# Nanobody variants against RimM

The target is the PRC barrel domain of ribosome maturation factor RimM from *Lawsonia intracellularis*.

Target sequence: SNESYLCDLLGFSVVLDNTDEVIGKLEYVSFPGGQELWSIITPEGKEVLLPAIPEFVLEVDTNAQLIRINPPKGL

Starting nanobody, numbered sequentially along the chain: QLQLVESGGGLVQAGGSLRLSCTASGSTGSMGWFRQGPGKEREFVASISVSGGSTYYVDSVKGRFTISRDNAKNTLYLQMNSLKSEDTAVYYCAASPDGWLNIFQHWGKGTRVTVSS

Predicted complex (target, then binder):
Amino acid sequence: SNESYLCDLLGFSVVLDNTDEVIGKLEYVSFPGGQELWSIITPEGKEVLLPAIPEFVLEVDTNAQLIRINPPKGL
Amino acid sequence: QLQLVESGGGLVQAGGSLRLSCTASGSTGSMGWFRQGPGKEREFVASISVSGGSTYYVDSVKGRFTISRDNAKNTLYLQMNSLKSEDTAVYYCAASPDGWLNIFQHWGKGTRVTVSS
């Protein structure tokens, strides 16, 4: 994994692609047990954990400081 | 508020098996298991979609652990086979809000698993 590239994304807003719902801001990324794990802080200040399974991250908009994540198929 | 209650932890010899359960007090999105070993960060173990059709595992448990759920009972399971000492941890049940997948913000208090050699 490329942790240095992901460090440039700290503080970006993480949004759901299909609804534009804001989850929160990316606080840090770690690799405990070999699985990339995102810590996201909600507007209420709560921590949400997101294992970065490859289907989840769709795109990064650096100008808007947004990370779009994909809702999983088969909901 | 959504409550998650784990059970099934205990002491087991290496090579043994345990089955963890987690009962949710209401509807959830995806559910999963995380664990935290002594002196380590909390790490992802496995997750399962609402329908049960999509499962994900960290590489170190693939082939040994099986996640499943019974939605009629609001219960999540983790079958742990071929246990190793490095599986020693507090195991946490986690859930996504209803309609979400792999976005974990609801947590149980954990159940301890100790694997002795």

All structures and changes in binding here are computed predictions, not laboratory measurements.

## Gly102 and Glu105

Q: The starting nanobody is the current lead. What do glycine in place of Asn102 and glutamate in place of Gln105, both in its CDR3 loop, do?

A: Predicted binding is greatly reduced. The original residues touch target Phe56 and Val48, respectively. The mutant cannot be placed reliably, and neither change can be singled out.

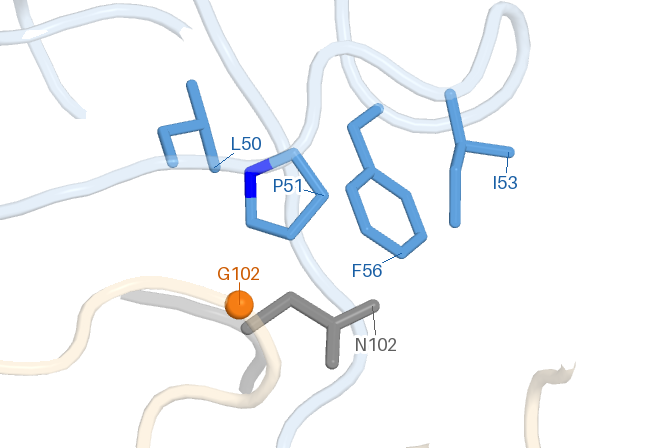
Glycine (orange) in place of Asn102 (gray), with target Ile53 and Phe56 (blue). Dashes in these pictures mark polar contacts in a single prediction; only those that persist from model to model count as bonds in the text.

## Ser99 and Met104

Q: What about serine in place of Gly99 and methionine in place of Phe104?

A: The calculation strongly disfavors them. Binder Gly99 has no steady partner, whereas Phe104 rests on target Pro51 and shares a backbone hydrogen bond with target Leu49, a strand residue. No dependable complex emerges.

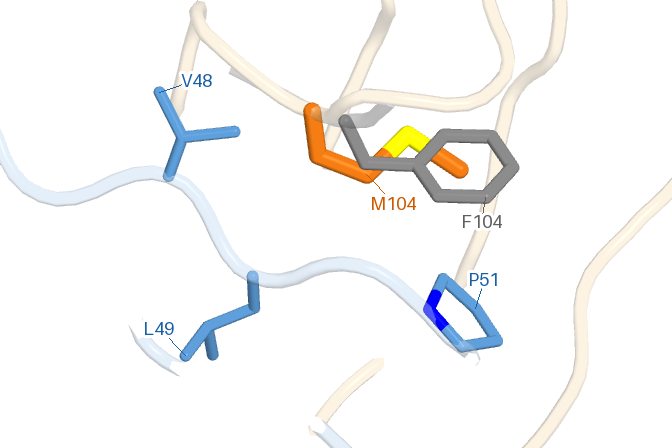
Methionine in place of Phe104, with target Leu49 and Pro51.

## Leu104

Q: How does leucine in place of Phe104 fare alone?

A: It is expected to hurt badly, leaving the binding mode uncertain. Leucine offers the same backbone groups, so the aromatic ring's fit against target Pro51 probably matters.

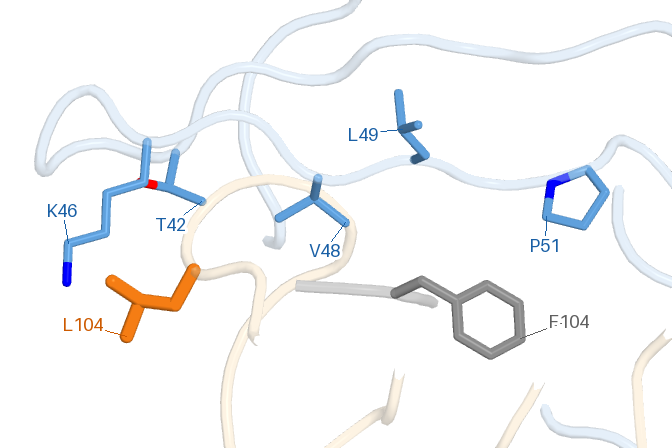
Leucine in place of Phe104, overlaid on the earlier pose, with target Leu49 and Pro51.

## Ile105

Q: What follows from isoleucine in place of Gln105?

A: Predicted binding is essentially unchanged, and the current lead stays. Isoleucine keeps the contact with target Val48 and adds Lys46. Binder Phe44 and Ile103 also gain contacts, while Trp100 loses target Leu16.

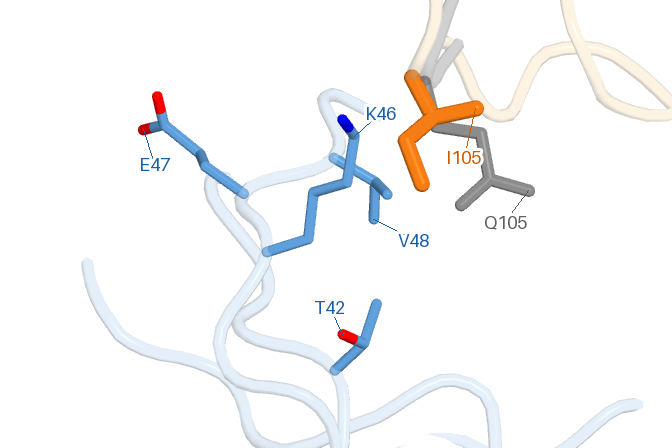
Isoleucine in place of Gln105, with target Lys46 and Val48.

## Pro101 and Pro103

Q: What happens with proline in place of both Leu101 and Ile103?

A: The modelled interface deteriorates sharply, with no trustworthy placement. In the current lead, Leu101 touches target Phe56 and Pro72, and Ile103 touches target Ile23 and Val48. Proline restricts the backbone and might distort the loop beside binder Phe104.

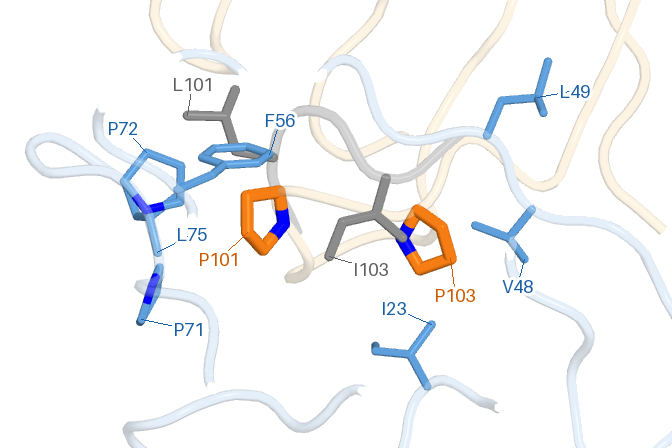
Prolines in place of Leu101 and Ile103, overlaid on the earlier pose, with target Ile23, Val48 and Pro72.

## Asn54 and Pro99

Q: How do asparagine in place of Ser54, in CDR2, and proline in place of Gly99 fare?

A: Predicted binding is reduced. Neither position steadily touches the target before or after, yet binder Trp100 loses target Leu16 and Ile23, and binder Leu101 loses target Pro72. Stiffening position 99 may displace its neighbors.

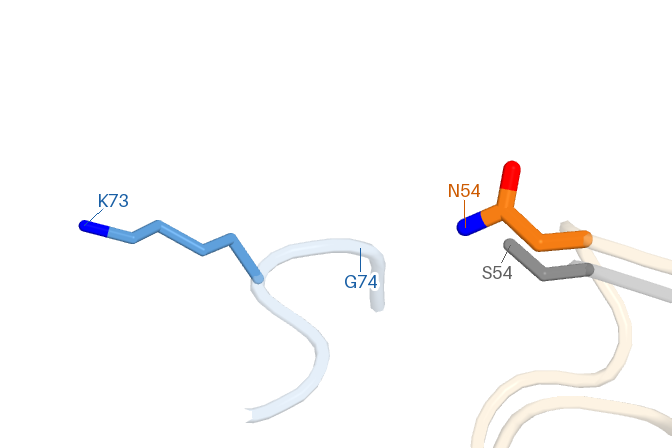
Asparagine in place of Ser54, with target Lys73 and Gly74.

## Tyr102

Q: What does tyrosine in place of Asn102 do?

A: It is heavily disfavored by the calculation. Asparagine lies against target Phe56, and the bulkier ring may not fit there, though the mutant's placement is too uncertain to tell.

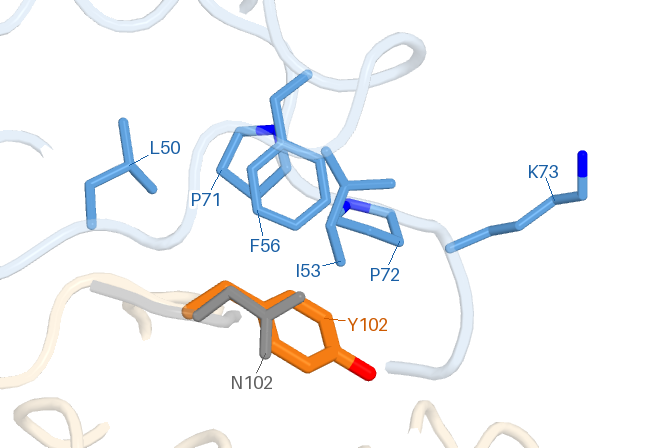
Tyrosine in place of Asn102, with target Phe56 and Pro72.

## Tyr105

Q: And tyrosine in place of Gln105?

A: Predicted binding is improved, and this mutant becomes the current lead. Tyrosine lies against target Lys46 and Val48, and its backbone hydrogen-bonds to Lys46. Elsewhere, binder Tyr56 gains target Pro72 and binder Trp100 loses target Leu16. Isoleucine at 105 reaches the same partners without benefit, so the broad ring may cover their nonpolar surfaces better.

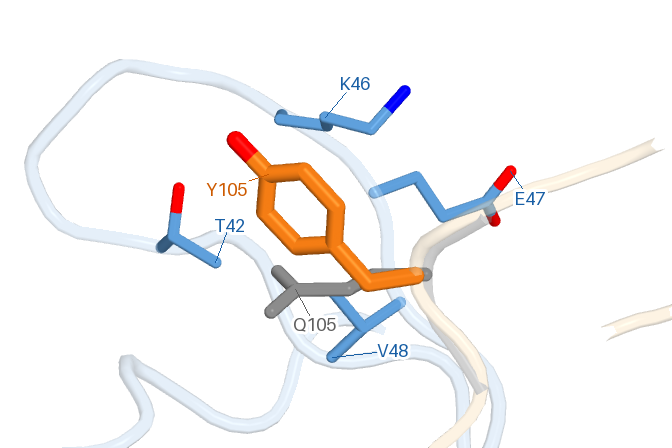
Tyrosine in place of Gln105, with target Lys46 and Val48.

## Ile49 and Val104

Q: What comes of isoleucine in place of Ser49, in CDR2, and valine in place of Phe104?

A: Predicted binding falls steeply, and no reliable complex results. Serine hydrogen-bonds to the backbone of target Gly74 and touches Leu75. Isoleucine lacks its hydroxyl, while valine removes the ring that meets target Pro51. Either could contribute.

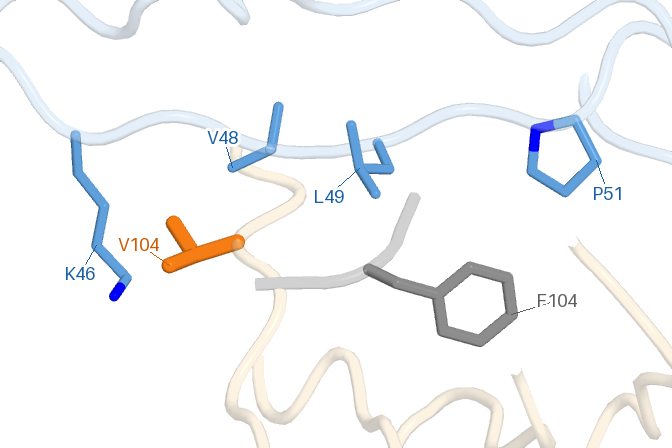
Valine in place of Phe104, overlaid on the earlier pose, with target Leu49 and Pro51.

## Thr103 and Thr105

Q: How does threonine in place of both Ile103 and Tyr105 fare?

A: The pair is expected to hurt greatly, and the mutant's contacts are unresolved. Small, polar threonine probably matches target Ile23, Val48 and Ile69 less well than isoleucine, and offers Lys46 less surface than tyrosine.

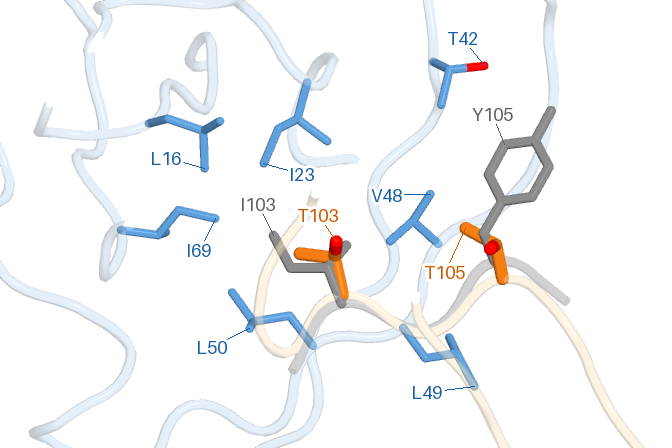
Threonines in place of Ile103 and Tyr105, with target Ile23, Val48 and Ile69.

## Leu56 and Gln102

Q: What about leucine in place of Tyr56 and glutamine in place of Asn102?

A: The modelled interface deteriorates severely, leaving no clear arrangement. Binder Tyr56 rests on target Ile53 and Pro72, which Asn102 only grazes. Losing the ring or lengthening the amide side chain could be responsible.

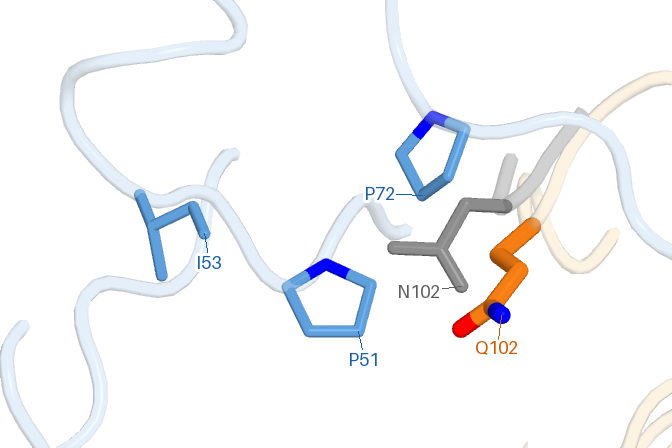
Glutamine in place of Asn102, with target Pro51, Ile53 and Pro72.

## Glu49 and Phe56

Q: What do glutamate in place of Ser49 and phenylalanine in place of Tyr56 do?

A: Predicted binding stays about level, so neither is kept. Binder position 49 trades target Gly74 and Leu75 for Pro72. The new ring keeps target Ile53 and exchanges Pro72 for the target's own Phe56, suggesting that tyrosine's hydroxyl is dispensable.

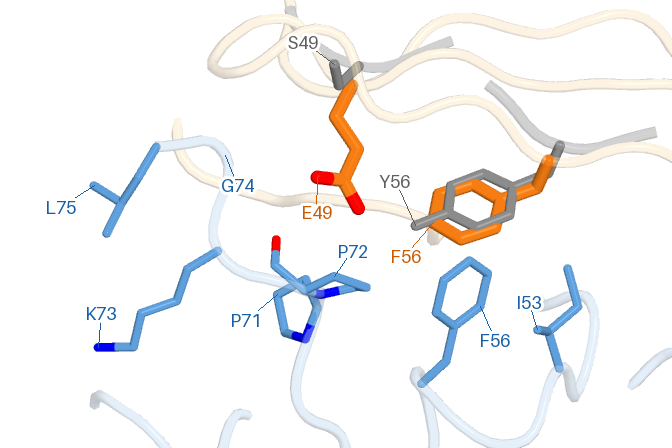
Glutamate in place of Ser49 and phenylalanine in place of Tyr56, with target Ile53, Phe56 and Pro72.

## Asp49 and Pro105

Q: What results from aspartate in place of Ser49 and proline in place of Tyr105?

A: The calculation strongly disfavors this mutant. Aspartate loses serine's hold on target Gly74 and Leu75. Proline keeps target Val48 and the backbone hydrogen bond to Lys46, but no longer packs against that lysine. Binder Trp100 also loses its hydrogen bond to target Glu21.

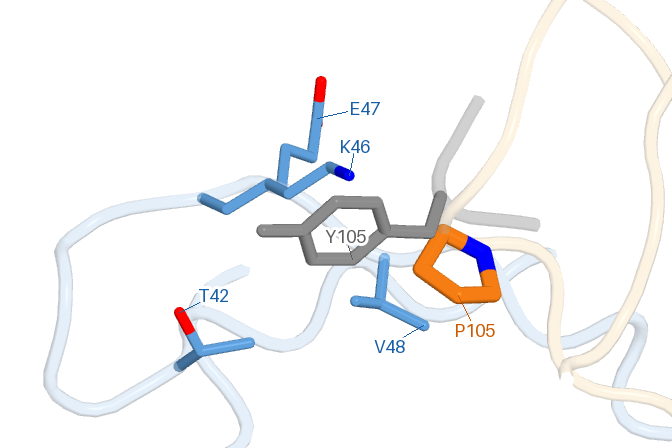
Proline in place of Tyr105, with target Lys46 and Val48.

## Trp49 and Leu104

Q: How do tryptophan in place of Ser49 and leucine in place of Phe104 fare?

A: Predicted binding is far weaker, with no credible placement. Leucine at 104, beside target Pro51, is already disfavored alone, so the effect of tryptophan near target Gly74 and Leu75 remains unknown.

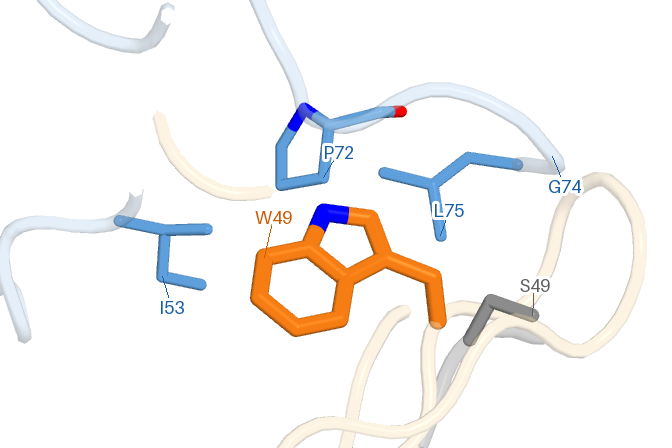
Tryptophan in place of Ser49, overlaid on the earlier pose, with target Gly74 and Leu75.

## Pro101 and Leu103

Q: What happens with proline in place of Leu101 and leucine in place of Ile103?

A: The modelled interface improves, and both changes join the current lead. Position 101 keeps target Pro71 and trades Leu75 for Pro72 and Lys73. Leucine retains target Ile23, Val48 and Ile69 and adds Leu50, although binder Tyr105 loses its hydrogen bond. Neither change earns sole credit, but the earlier double proline's poor showing now seems more likely due to position 103.

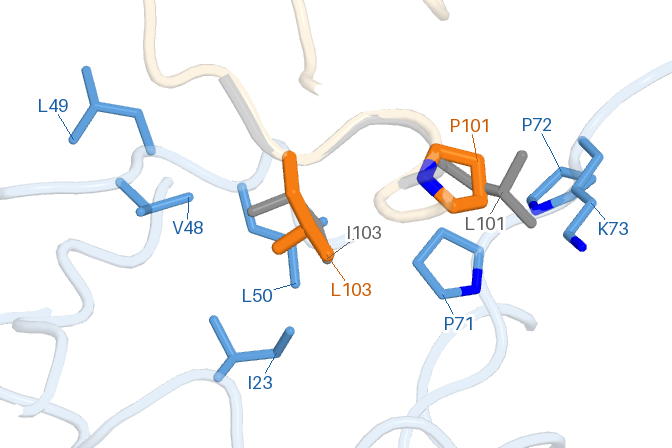
Proline in place of Leu101 and leucine in place of Ile103, with target Leu50, Pro72 and Lys73.

## Ile103 and Pro105

Q: What about isoleucine in place of Leu103 and proline in place of Tyr105?

A: These changes are expected to hurt considerably. Isoleucine keeps all of leucine's partners, whereas proline retains target Val48 but loses Lys46. That points tentatively to proline at 105.

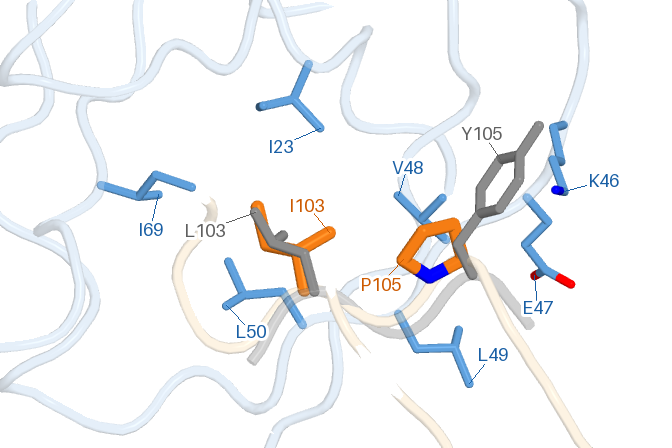
Isoleucine in place of Leu103 and proline in place of Tyr105, with target Lys46, Val48 and Leu50.

## Met53 and Ser100

Q: What do methionine in place of Gly53 and serine in place of Trp100 do?

A: Predicted binding drops sharply. Binder position 53 has no steady contact either way. Tryptophan hydrogen-bonds to target Glu21 and covers Ile23 and Thr42, while serine merely brushes target Pro72. Losing the large ring is the likelier cause.

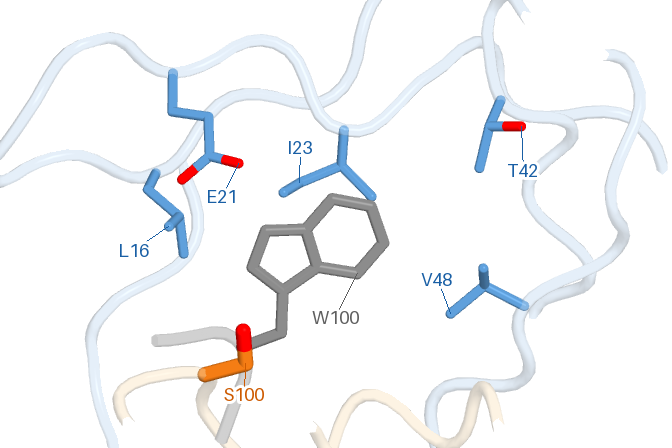
Serine in place of Trp100, with target Glu21, Ile23 and Thr42.

## What this target wants

The best design overall has proline in place of Leu101, leucine in place of Ile103 and tyrosine in place of Gln105. Its predicted binding is greatly improved over the start.

Final sequence: QLQLVESGGGLVQAGGSLRLSCTASGSTGSMGWFRQGPGKEREFVASISVSGGSTYYVDSVKGRFTISRDNAKNTLYLQMNSLKSEDTAVYYCAASPDGWPNLFYHWGKGTRVTVSS

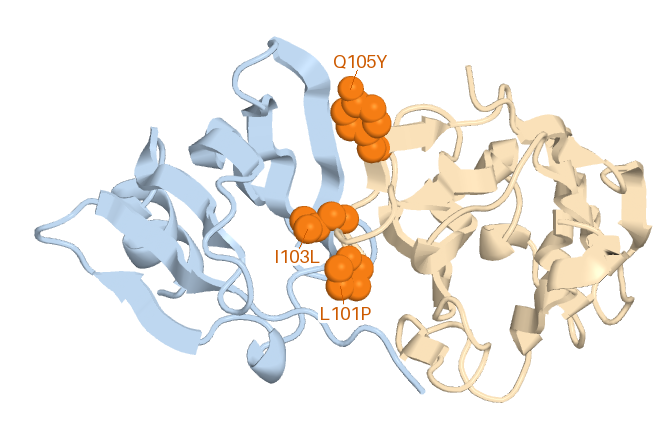
The final complex, with the target pale blue, the binder pale orange and side chains that differ from the start as orange spheres.

The predictions favor a largely nonpolar CDR3 lying along the target strand around Leu49. On the binder, position 104 prefers phenylalanine, against target Pro51. Position 103 suits leucine or isoleucine, among target Ile23, Val48, Leu50 and Ile69, and position 105 does best with tyrosine, over target Lys46 and Val48. Binder Trp100 supplies a broad ring and a hydrogen bond, while Pro101 and compact Asn102 meet the target loop at Pro72.

Outside CDR3, either aromatic residue tried at binder position 56 appears acceptable. Binder Phe34, Glu43, Phe44, Ser51 and Trp107 also make contacts, but no mutant tests them.

The calculation disfavors leucine at binder position 104 and tyrosine at 102. Paired changes suggest, less firmly, avoiding other replacements at those positions, a small residue at 100, threonine at 103 or 105, and proline at 99, 103 or 105.